Researcher: The target is the tail terminator, with this sequence: MTTKREQILNQIATTLAPTAGINGRIYRSRVSALARAESPAMVVEPVRDDVEQNTSLPTLDWSLTVRVAVIVRSLVPDQAADAIVEDMHSRLMTDLTAGGYAIDVQPDTVNFELVEADQPAGVISCSYIVRYRTAVGDLTTS

The starting minibinder is: SAEERLERLERAERRFERMMERMRAMFERALERAKDNPELREILEGMMSFAEFYAEAMRRFFRARREALEEELRRERS

Computed backbone of the complex, before any changes:
């Protein structure tokens, strides 16, 4: 039995896995290093999960912040970048309930980070707010 | 409600535009630091291309979502 949070994260990763240009390089955890030919890649991870107890029902309302990080190690031509963005956006916006596990999925913010180390990388973090509900005392149901 | 969802959408749009402003400043500083580093410039160019297309896609999303929610609200009130 997995939590709704894990089901949501797995569904998002599954939804994004066929994104054009990433060649199946999608992960649920931070990868340590990528060769230049292995970029771009995506990492799907939770950032924060805020809870609010429903006063009229025996349920909990959750606001899960999910980060979809696109990791860039090499030049991405304009045509390839456009295809990745369009496909990624289309896939997420087509599945607004994250396979039925969530109430809704909405884009939040984007953040850009340049890692200037021996193996430099660009990290583009696209954040989404996922609303979901569970029963009090059972993180697997609602 | 459609009203609550519209309010959340508008807040998300404002946060998004503020982040894009910070991103442009970051890219300007990073390009100066990378003027003699071809590997960093390649990564920056990829990030900039992604950012430009992502920003345009997001603006289309906000516009379309707002229109849909406003339509829903009109139907609820009619």
């Amino acid at each position: 039995m997995t939590t709704k949070r894990e089901q949501i994260l797995n569904q998002i990763a599954t939804t994004l896995a066929p994104t054009a240009g990433i060649n199946g390089r999608i992960y649920r955890s931070r990868v340590s290093a990528l060769a230049r030919a292995e970029s771009p890649a995506m990492v799907v991870e939770p950032v924060r999960d805020d809870v609010e107890q429903n006063t009229s029902l025996p349920t909990l309302d959750w606001s899960l912040t999910v980060r979809v990080a696109v990791i860039v190690r090499s030049l991405v031509p304009d045509q390839a970048a456009d295809a990745i963005v369009e496909d990624m956006h289309s896939r997420l916006m087509t599945d607004l309930t994250a396979g039925g596990y969530a109430i809704d999925v909405q884009p939040d913010t984007v953040n850009f980070e340049l890692v200037e180390a021996d193996q430099p990388a660009g990290v583009i973090s696209c954040s989404y707010i996922v609303r979901y509900r569970t029963a009090v005392g059972d993180l697997t149901t609602s | 409600s459609a009203e609550e969802r519209l309010e959340r959408l508008e807040r998300a749009e404002r946060r998004f535009e503020r982040m894009m402003e910070r991103m442009r400043a970051m890219f300007e500083r990073a390009l100066e630091r990378a003027k003699d580093n071809p590997e960093l410039r390649e990564i920056l160019e990829g990030m900039m291309s992604f950012a430009e297309f992502y920003a345009e896609a997001m603006r289309r999303f906000f516009r379309a979502r707002r229109e849909a929610l406003e339509e829903e609200l009109r139907r609820e009130r009619s």

All structures and outcomes here come from computation, and none from measurement.

The first design pairs S49D with M58L in the binder's second helix. S49 hydrogen-bonds to target D78, and M58 rests against target P107. Is predicted binding better?

Modeller: No, it is predicted to be worse, and the binder has no reliable placement. An aspartate facing D78 could repel it, but the two swaps share the result. The starting design remains the template, the best so far.

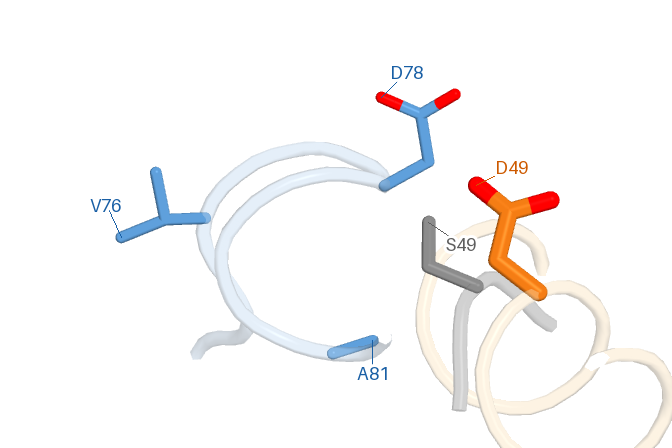
S49D near target V76, D78 and A81, with the old side chain gray, the new one orange and target residues blue. In every panel, a dashed line is a polar contact in that particular model; only those that persist from model to model count as bonds in the text.

Researcher: F16 and M19, in the first helix, both touch target V110. What is the expected effect of F16Y with M19F?

Modeller: They are expected to diminish binding, and the docking becomes uncertain. The added bulk may crowd V110, though neither swap is isolated. Both are dropped.

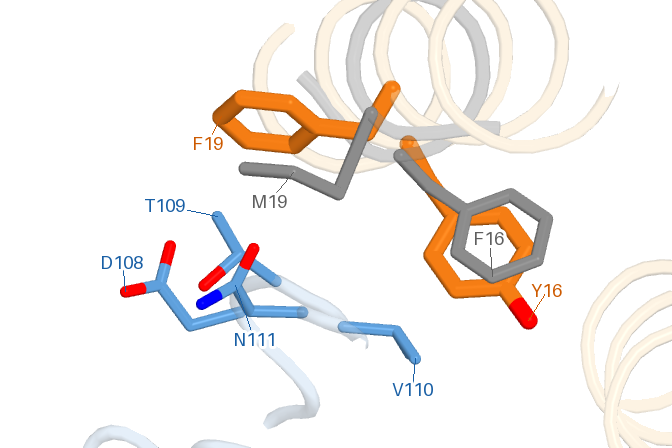
F16Y and M19F beside target D108, T109, V110 and N111.

Researcher: How does M19W, at that same contact with target V110, compare with the template?

Modeller: It is predicted to bind more weakly, with no dependable pose, so M19 stays. A rigid ring may fit this strand less easily than flexible methionine.

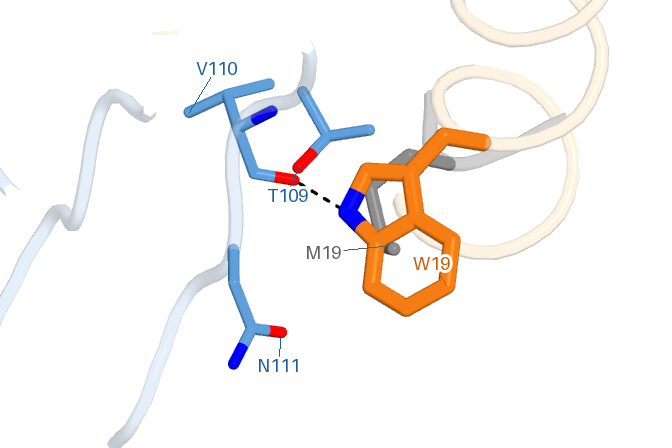
M19W beside target T109, V110 and N111.

Researcher: E42, in the second helix, forms a salt bridge with target R36 and touches target L75. What happens to predicted affinity with E42L?

Modeller: It holds about steady. Leucine keeps the L75 contact and gives up the bridge, while binder L40 loses target E116. The bridge seems dispensable, or hydrophobic contact compensates. The template is unchanged.

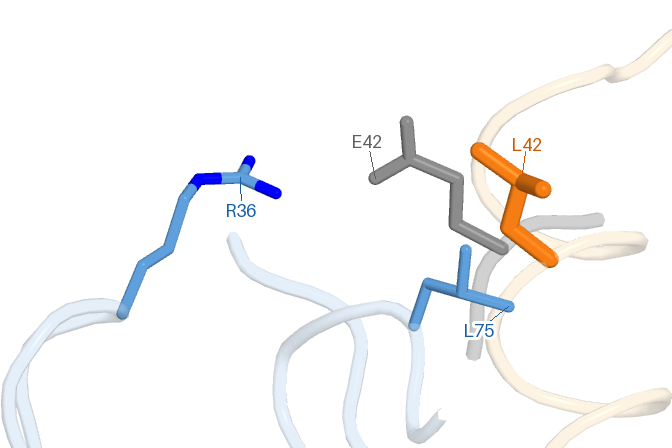
E42L with target R36 and L75.

Researcher: M47, in the second helix, lies against target F112, G122 and I124. Does M47R improve predicted binding?

Modeller: No, it is predicted to bind far worse, and no trustworthy complex emerges. Burying a charge against this hydrophobic strand surface is probably costly. M47 stays.

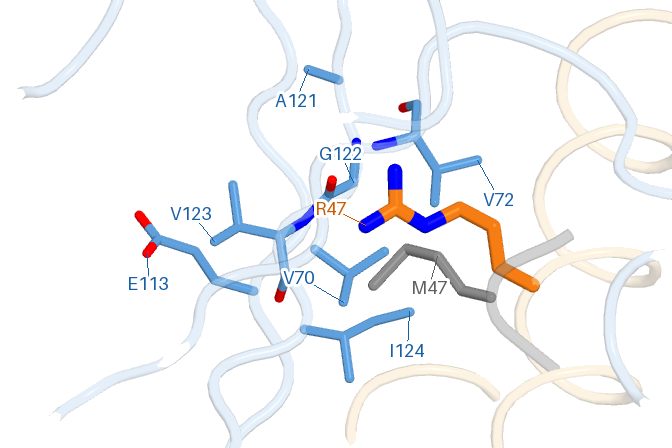
M47R overlaid on the earlier design's pose, near target V70, V72, G122 and I124.

Researcher: M23, in the first helix, touches target F112. What should we expect from M23E?

Modeller: It is expected to have little effect on binding. Glutamate still touches F112 and hydrogen-bonds to its backbone, which may offset the cost of placing a charge there. The template keeps M23.

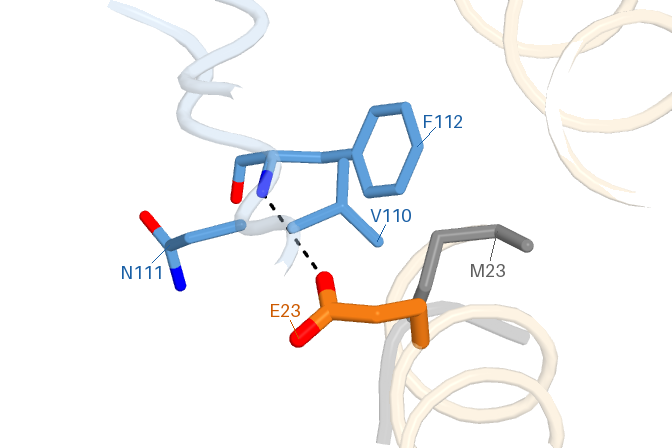
M23E beside target V110, N111 and F112.

Researcher: L40, in the second helix, contacts target L114, E116 and P120. How does L40R compare with the template?

Modeller: Its modelled binding is weaker, and its position on the target is uncertain. Arginine could in principle pair with E116, but leucine probably suits nonpolar L114 and P120 better. L40 stays.

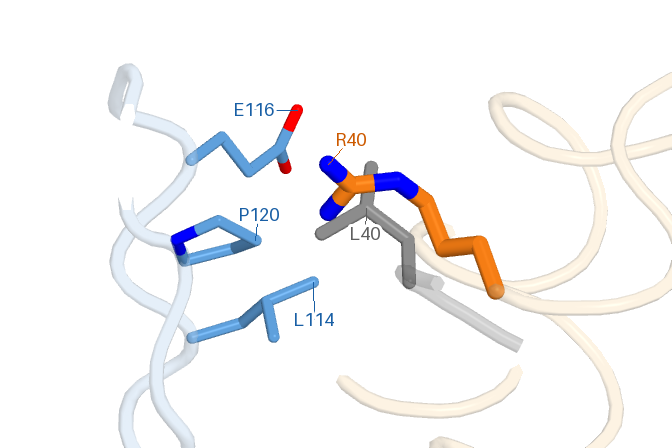
L40R overlaid on the earlier design's pose, with target L114, E116 and P120.

Researcher: G46, in the second helix, only grazes target L75 and V76. What does G46S do to predicted affinity?

Modeller: It rises sharply. Serine sits against V76 and hydrogen-bonds to its backbone, while binder F50 gains contact with target V72 and V76. The small hydroxyl side chain seems to anchor this target loop, and replacing glycine may also steady the helix. This becomes the template.

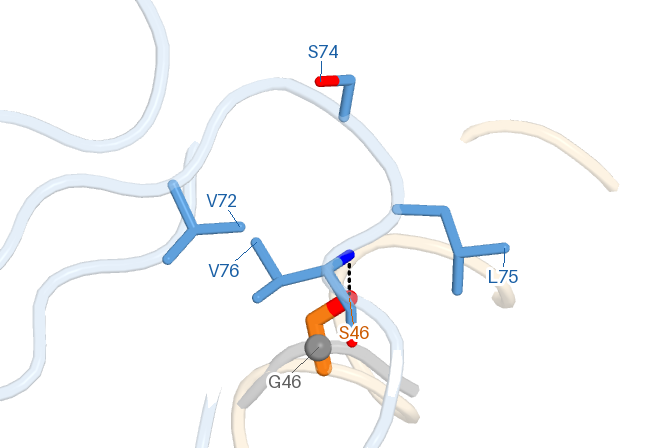
G46S with target V72, S74, L75 and V76.

Researcher: F53, in the second helix, lies on the target helix at D78, A81, D82 and V85. Is F53M predicted to bind better?

Modeller: No, the prediction is worse. Methionine reaches the same residues, though binder M47 loses target E113. The contacts explain little, but a flat ring may cover this surface better. F53 stays.

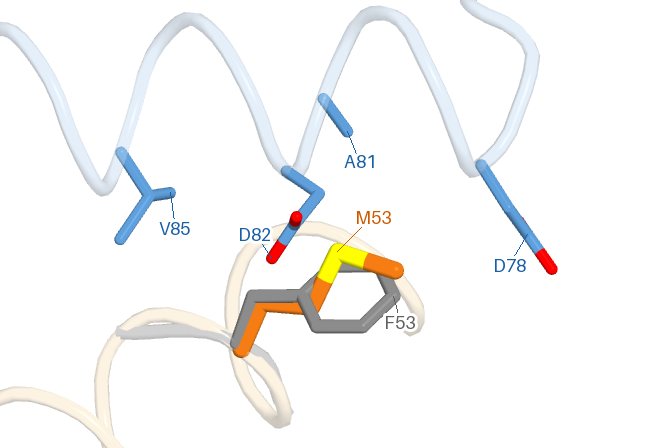
F53M against target D78, A81, D82 and V85.

Researcher: In the second helix, M58 touches target P107 and R65 just brushes target Q106. What is the expected effect of M58L with R65V?

Modeller: They are expected to diminish binding greatly, with no convincing pose. Branched leucine may fit poorly, or valine may weaken the helix, and this design cannot separate those explanations. Neither is kept.

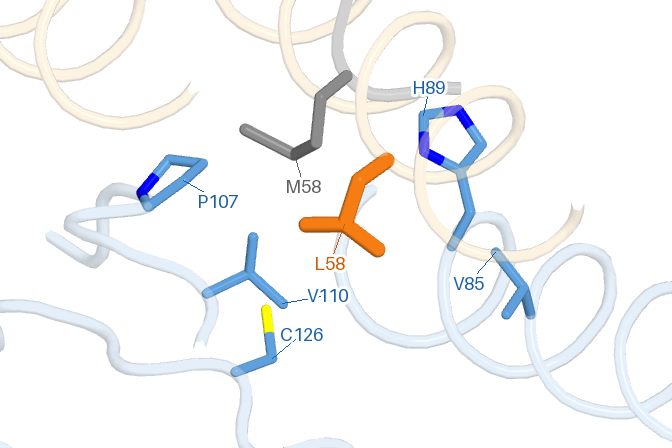
M58L near target V85, H89, P107, V110 and C126.

Researcher: M23 and F27, in the first helix, both contact target F112. How does M23A with F27L compare with the template?

Modeller: It is predicted to bind more tightly. Both smaller residues still touch F112, and binder M20 joins them, although binder L40 loses target E116 and binder Y54 loses its hydrogen bond to target Y128. Less bulk may let the helix settle around F112. The credit belongs to the pair, and both enter the template.

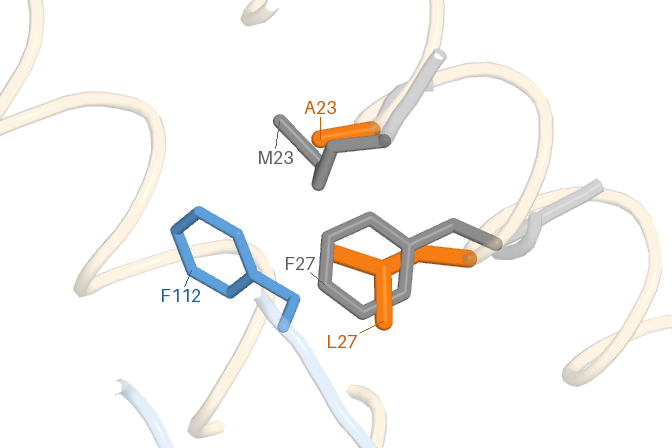
M23A and F27L around target F112.

Researcher: L27 now touches target F112. What happens to predicted affinity with L27Y?

Modeller: It falls. Tyrosine makes no lasting target contact. Elsewhere, binder M19 shifts from target T109 to V110, binder R15 pairs with target D108, and binder M47 reaches target L114, but these evidently don't compensate. The larger, more polar ring may not fit beside F112. L27 stays.

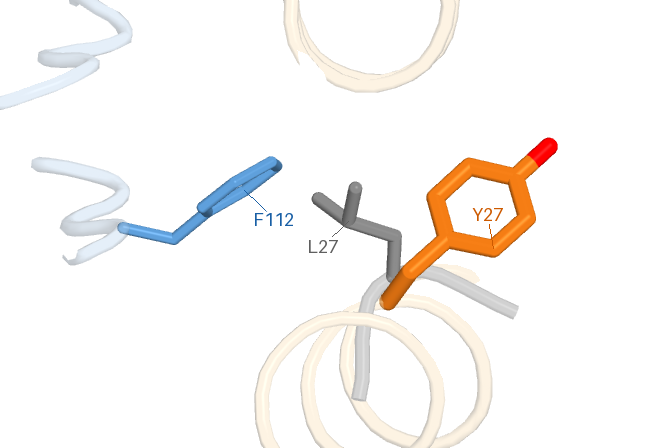
L27Y with target F112.

Researcher: Y54, in the second helix, contacts target V85, M88, V110 and C126. Does Y54Q improve predicted binding?

Modeller: Yes, predicted binding goes up. Glutamine keeps V85 and C126 and hydrogen-bonds to target H89. Binder L9 gains target P107, and binder F16 replaces M19 at target T109, though binder R5 nears the like-charged target R131. A slimmer side chain with a polar partner may help both helices settle. This is the new template.

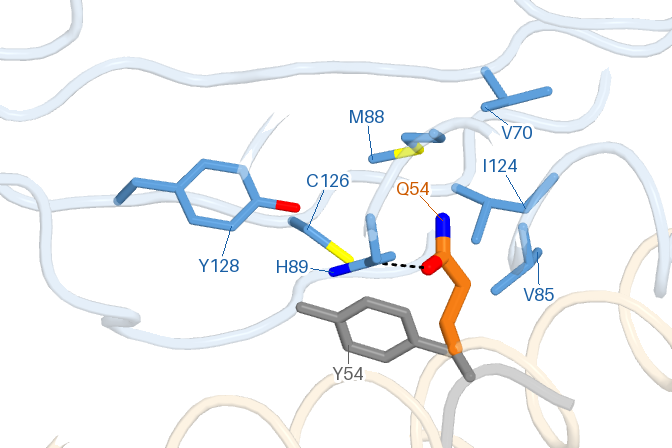
Y54Q among target V85, M88, H89, C126 and Y128.

Researcher: M47 now touches target F112, E113, L114, G122 and I124. F50, a turn along the helix, nestles among target V70, V72, V76, A81, I84, V85 and I124. What should we expect from M47S with F50A?

Modeller: Binding is expected to be much weaker, and the binder has no reliable placement. Shrinking both probably hollows out the hydrophobic center of the interface, though their shares are unknown. Both are dropped.

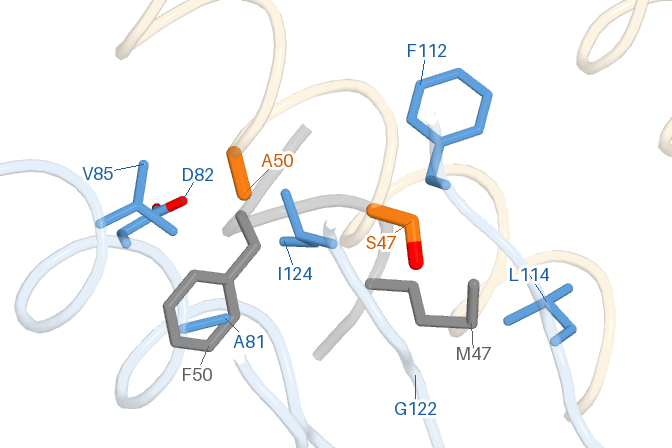
M47S and F50A near target A81, V85, F112, L114 and I124.

Researcher: How does M47S with M58V compare with the template? M47 has those same neighbors, and M58 touches target H89, P107, T109, C126 and Y128.

Modeller: It is predicted to bind far more weakly. S47 retains only F112 and I124, and V58 only P107. Binder L44 replaces M20 at target F112 and binder M19 regains target T109, while binder L9 loses P107. The shorter side chains probably leave gaps, so both methionines stay.

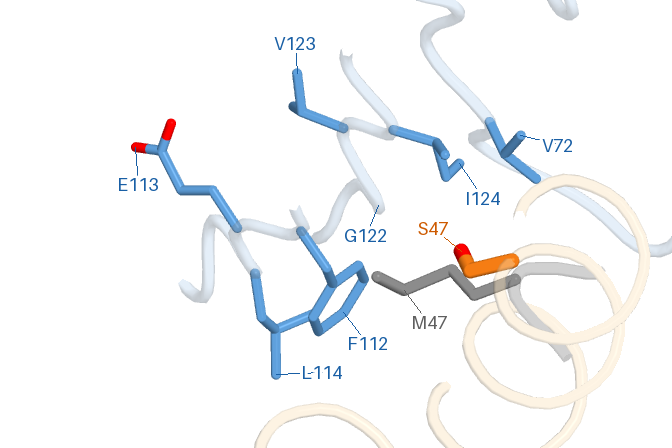
M47S with target F112, E113, L114, G122 and I124.

Researcher: A12, in the first helix, makes only glancing contact with target P107 and D108. What happens to predicted affinity when A12R accompanies M47S at the hydrophobic strand surface?

Modeller: It falls steeply, and the docking is uncertain. Every design with M47S fares much worse, which points to the lost methionine, but that swap never appears alone and arginine could add crowding. Neither is kept.

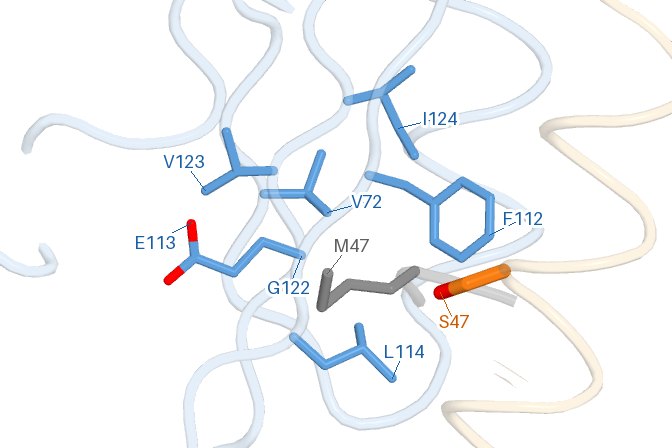
M47S near target V72, F112, L114 and I124.

Researcher: F61, in the second helix, sits against target M93, L96, P107 and Y128. Is F61W predicted to bind better?

Modeller: No, it is predicted to be far worse. Tryptophan keeps M93 and P107 and reaches target Q106, but loses L96 and Y128. Binder L9 and F16 also lose target P107 and T109, respectively. The larger ring seems to sit poorly and dislodge the first helix. F61 stays.

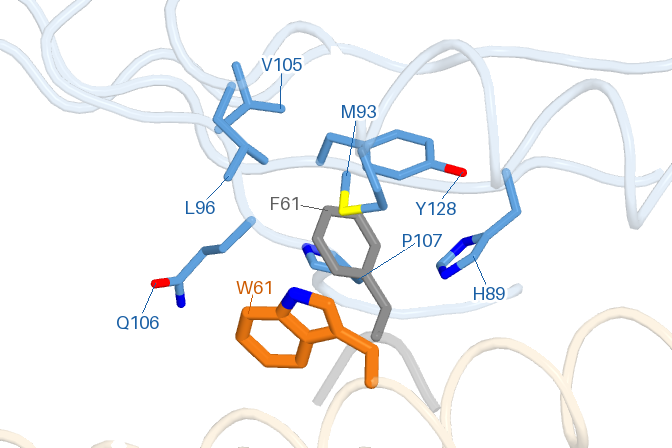
F61W among target M93, L96, Q106, P107 and Y128.

Researcher: R15, in the first helix, forms a salt bridge with target D108. What is the expected effect of R15S?

Modeller: It is expected to diminish binding greatly. Serine has no stable target contact, binder F16 and M58 lose target T109, and binder S46 no longer rests against target V76. The bridge may help position the whole binder. R15 stays.

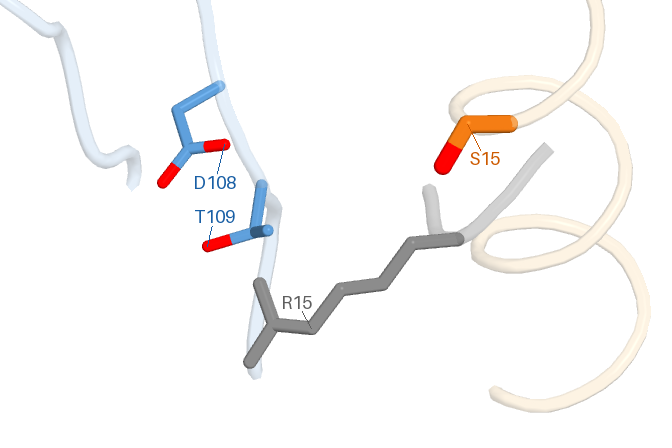
R15S beside target D108 and T109.

Researcher: Which design is best overall?

Modeller: The one carrying G46S, M23A, F27L and Y54Q. Its interface is confidently modelled, and it is predicted to bind far better than the start. Its sequence is: SAEERLERLERAERRFERMMERARAMLERALERAKDNPELREILESMMSFAEFQAEAMRRFFRARREALEEELRRERS

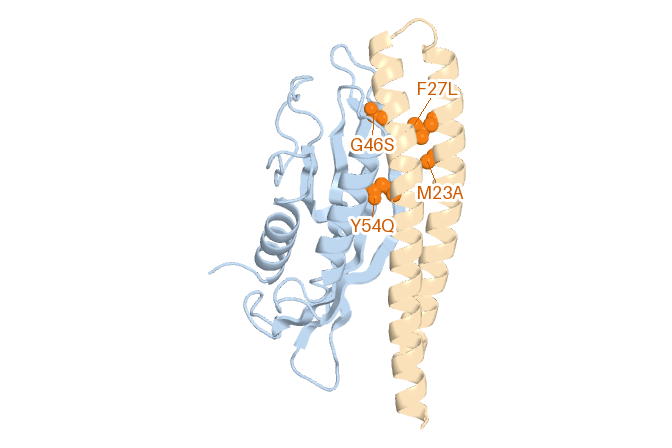
The final complex, with the target pale blue, the binder pale orange and side chains that differ from the start as orange spheres.

Researcher: What does this target want from a binder?

Modeller: The predictions favor a hydrophobic center, with binder M47 against target F112 and I124 and binder F50 among target V70, V72 and V85. Around it, they favor L40 on target L114, the F53 ring on the target helix, M58 near target P107 and F61 beside target M93 and L96. The evidence for F50 and M58 comes from contacts and paired swaps.

They also favor specific polar partners: binder S46 for the target backbone at V76, Q54 for target H89 and R15 for target D108. The smaller pair A23 and L27 suits the region around target F112, while the salt bridge from binder E42 seems optional.

Within the binder, the predictions argue against arginine at 40 or 47, tryptophan at 19 or 61, tyrosine at 27, methionine at 53, serine at 15 and shrinking the hydrophobic center.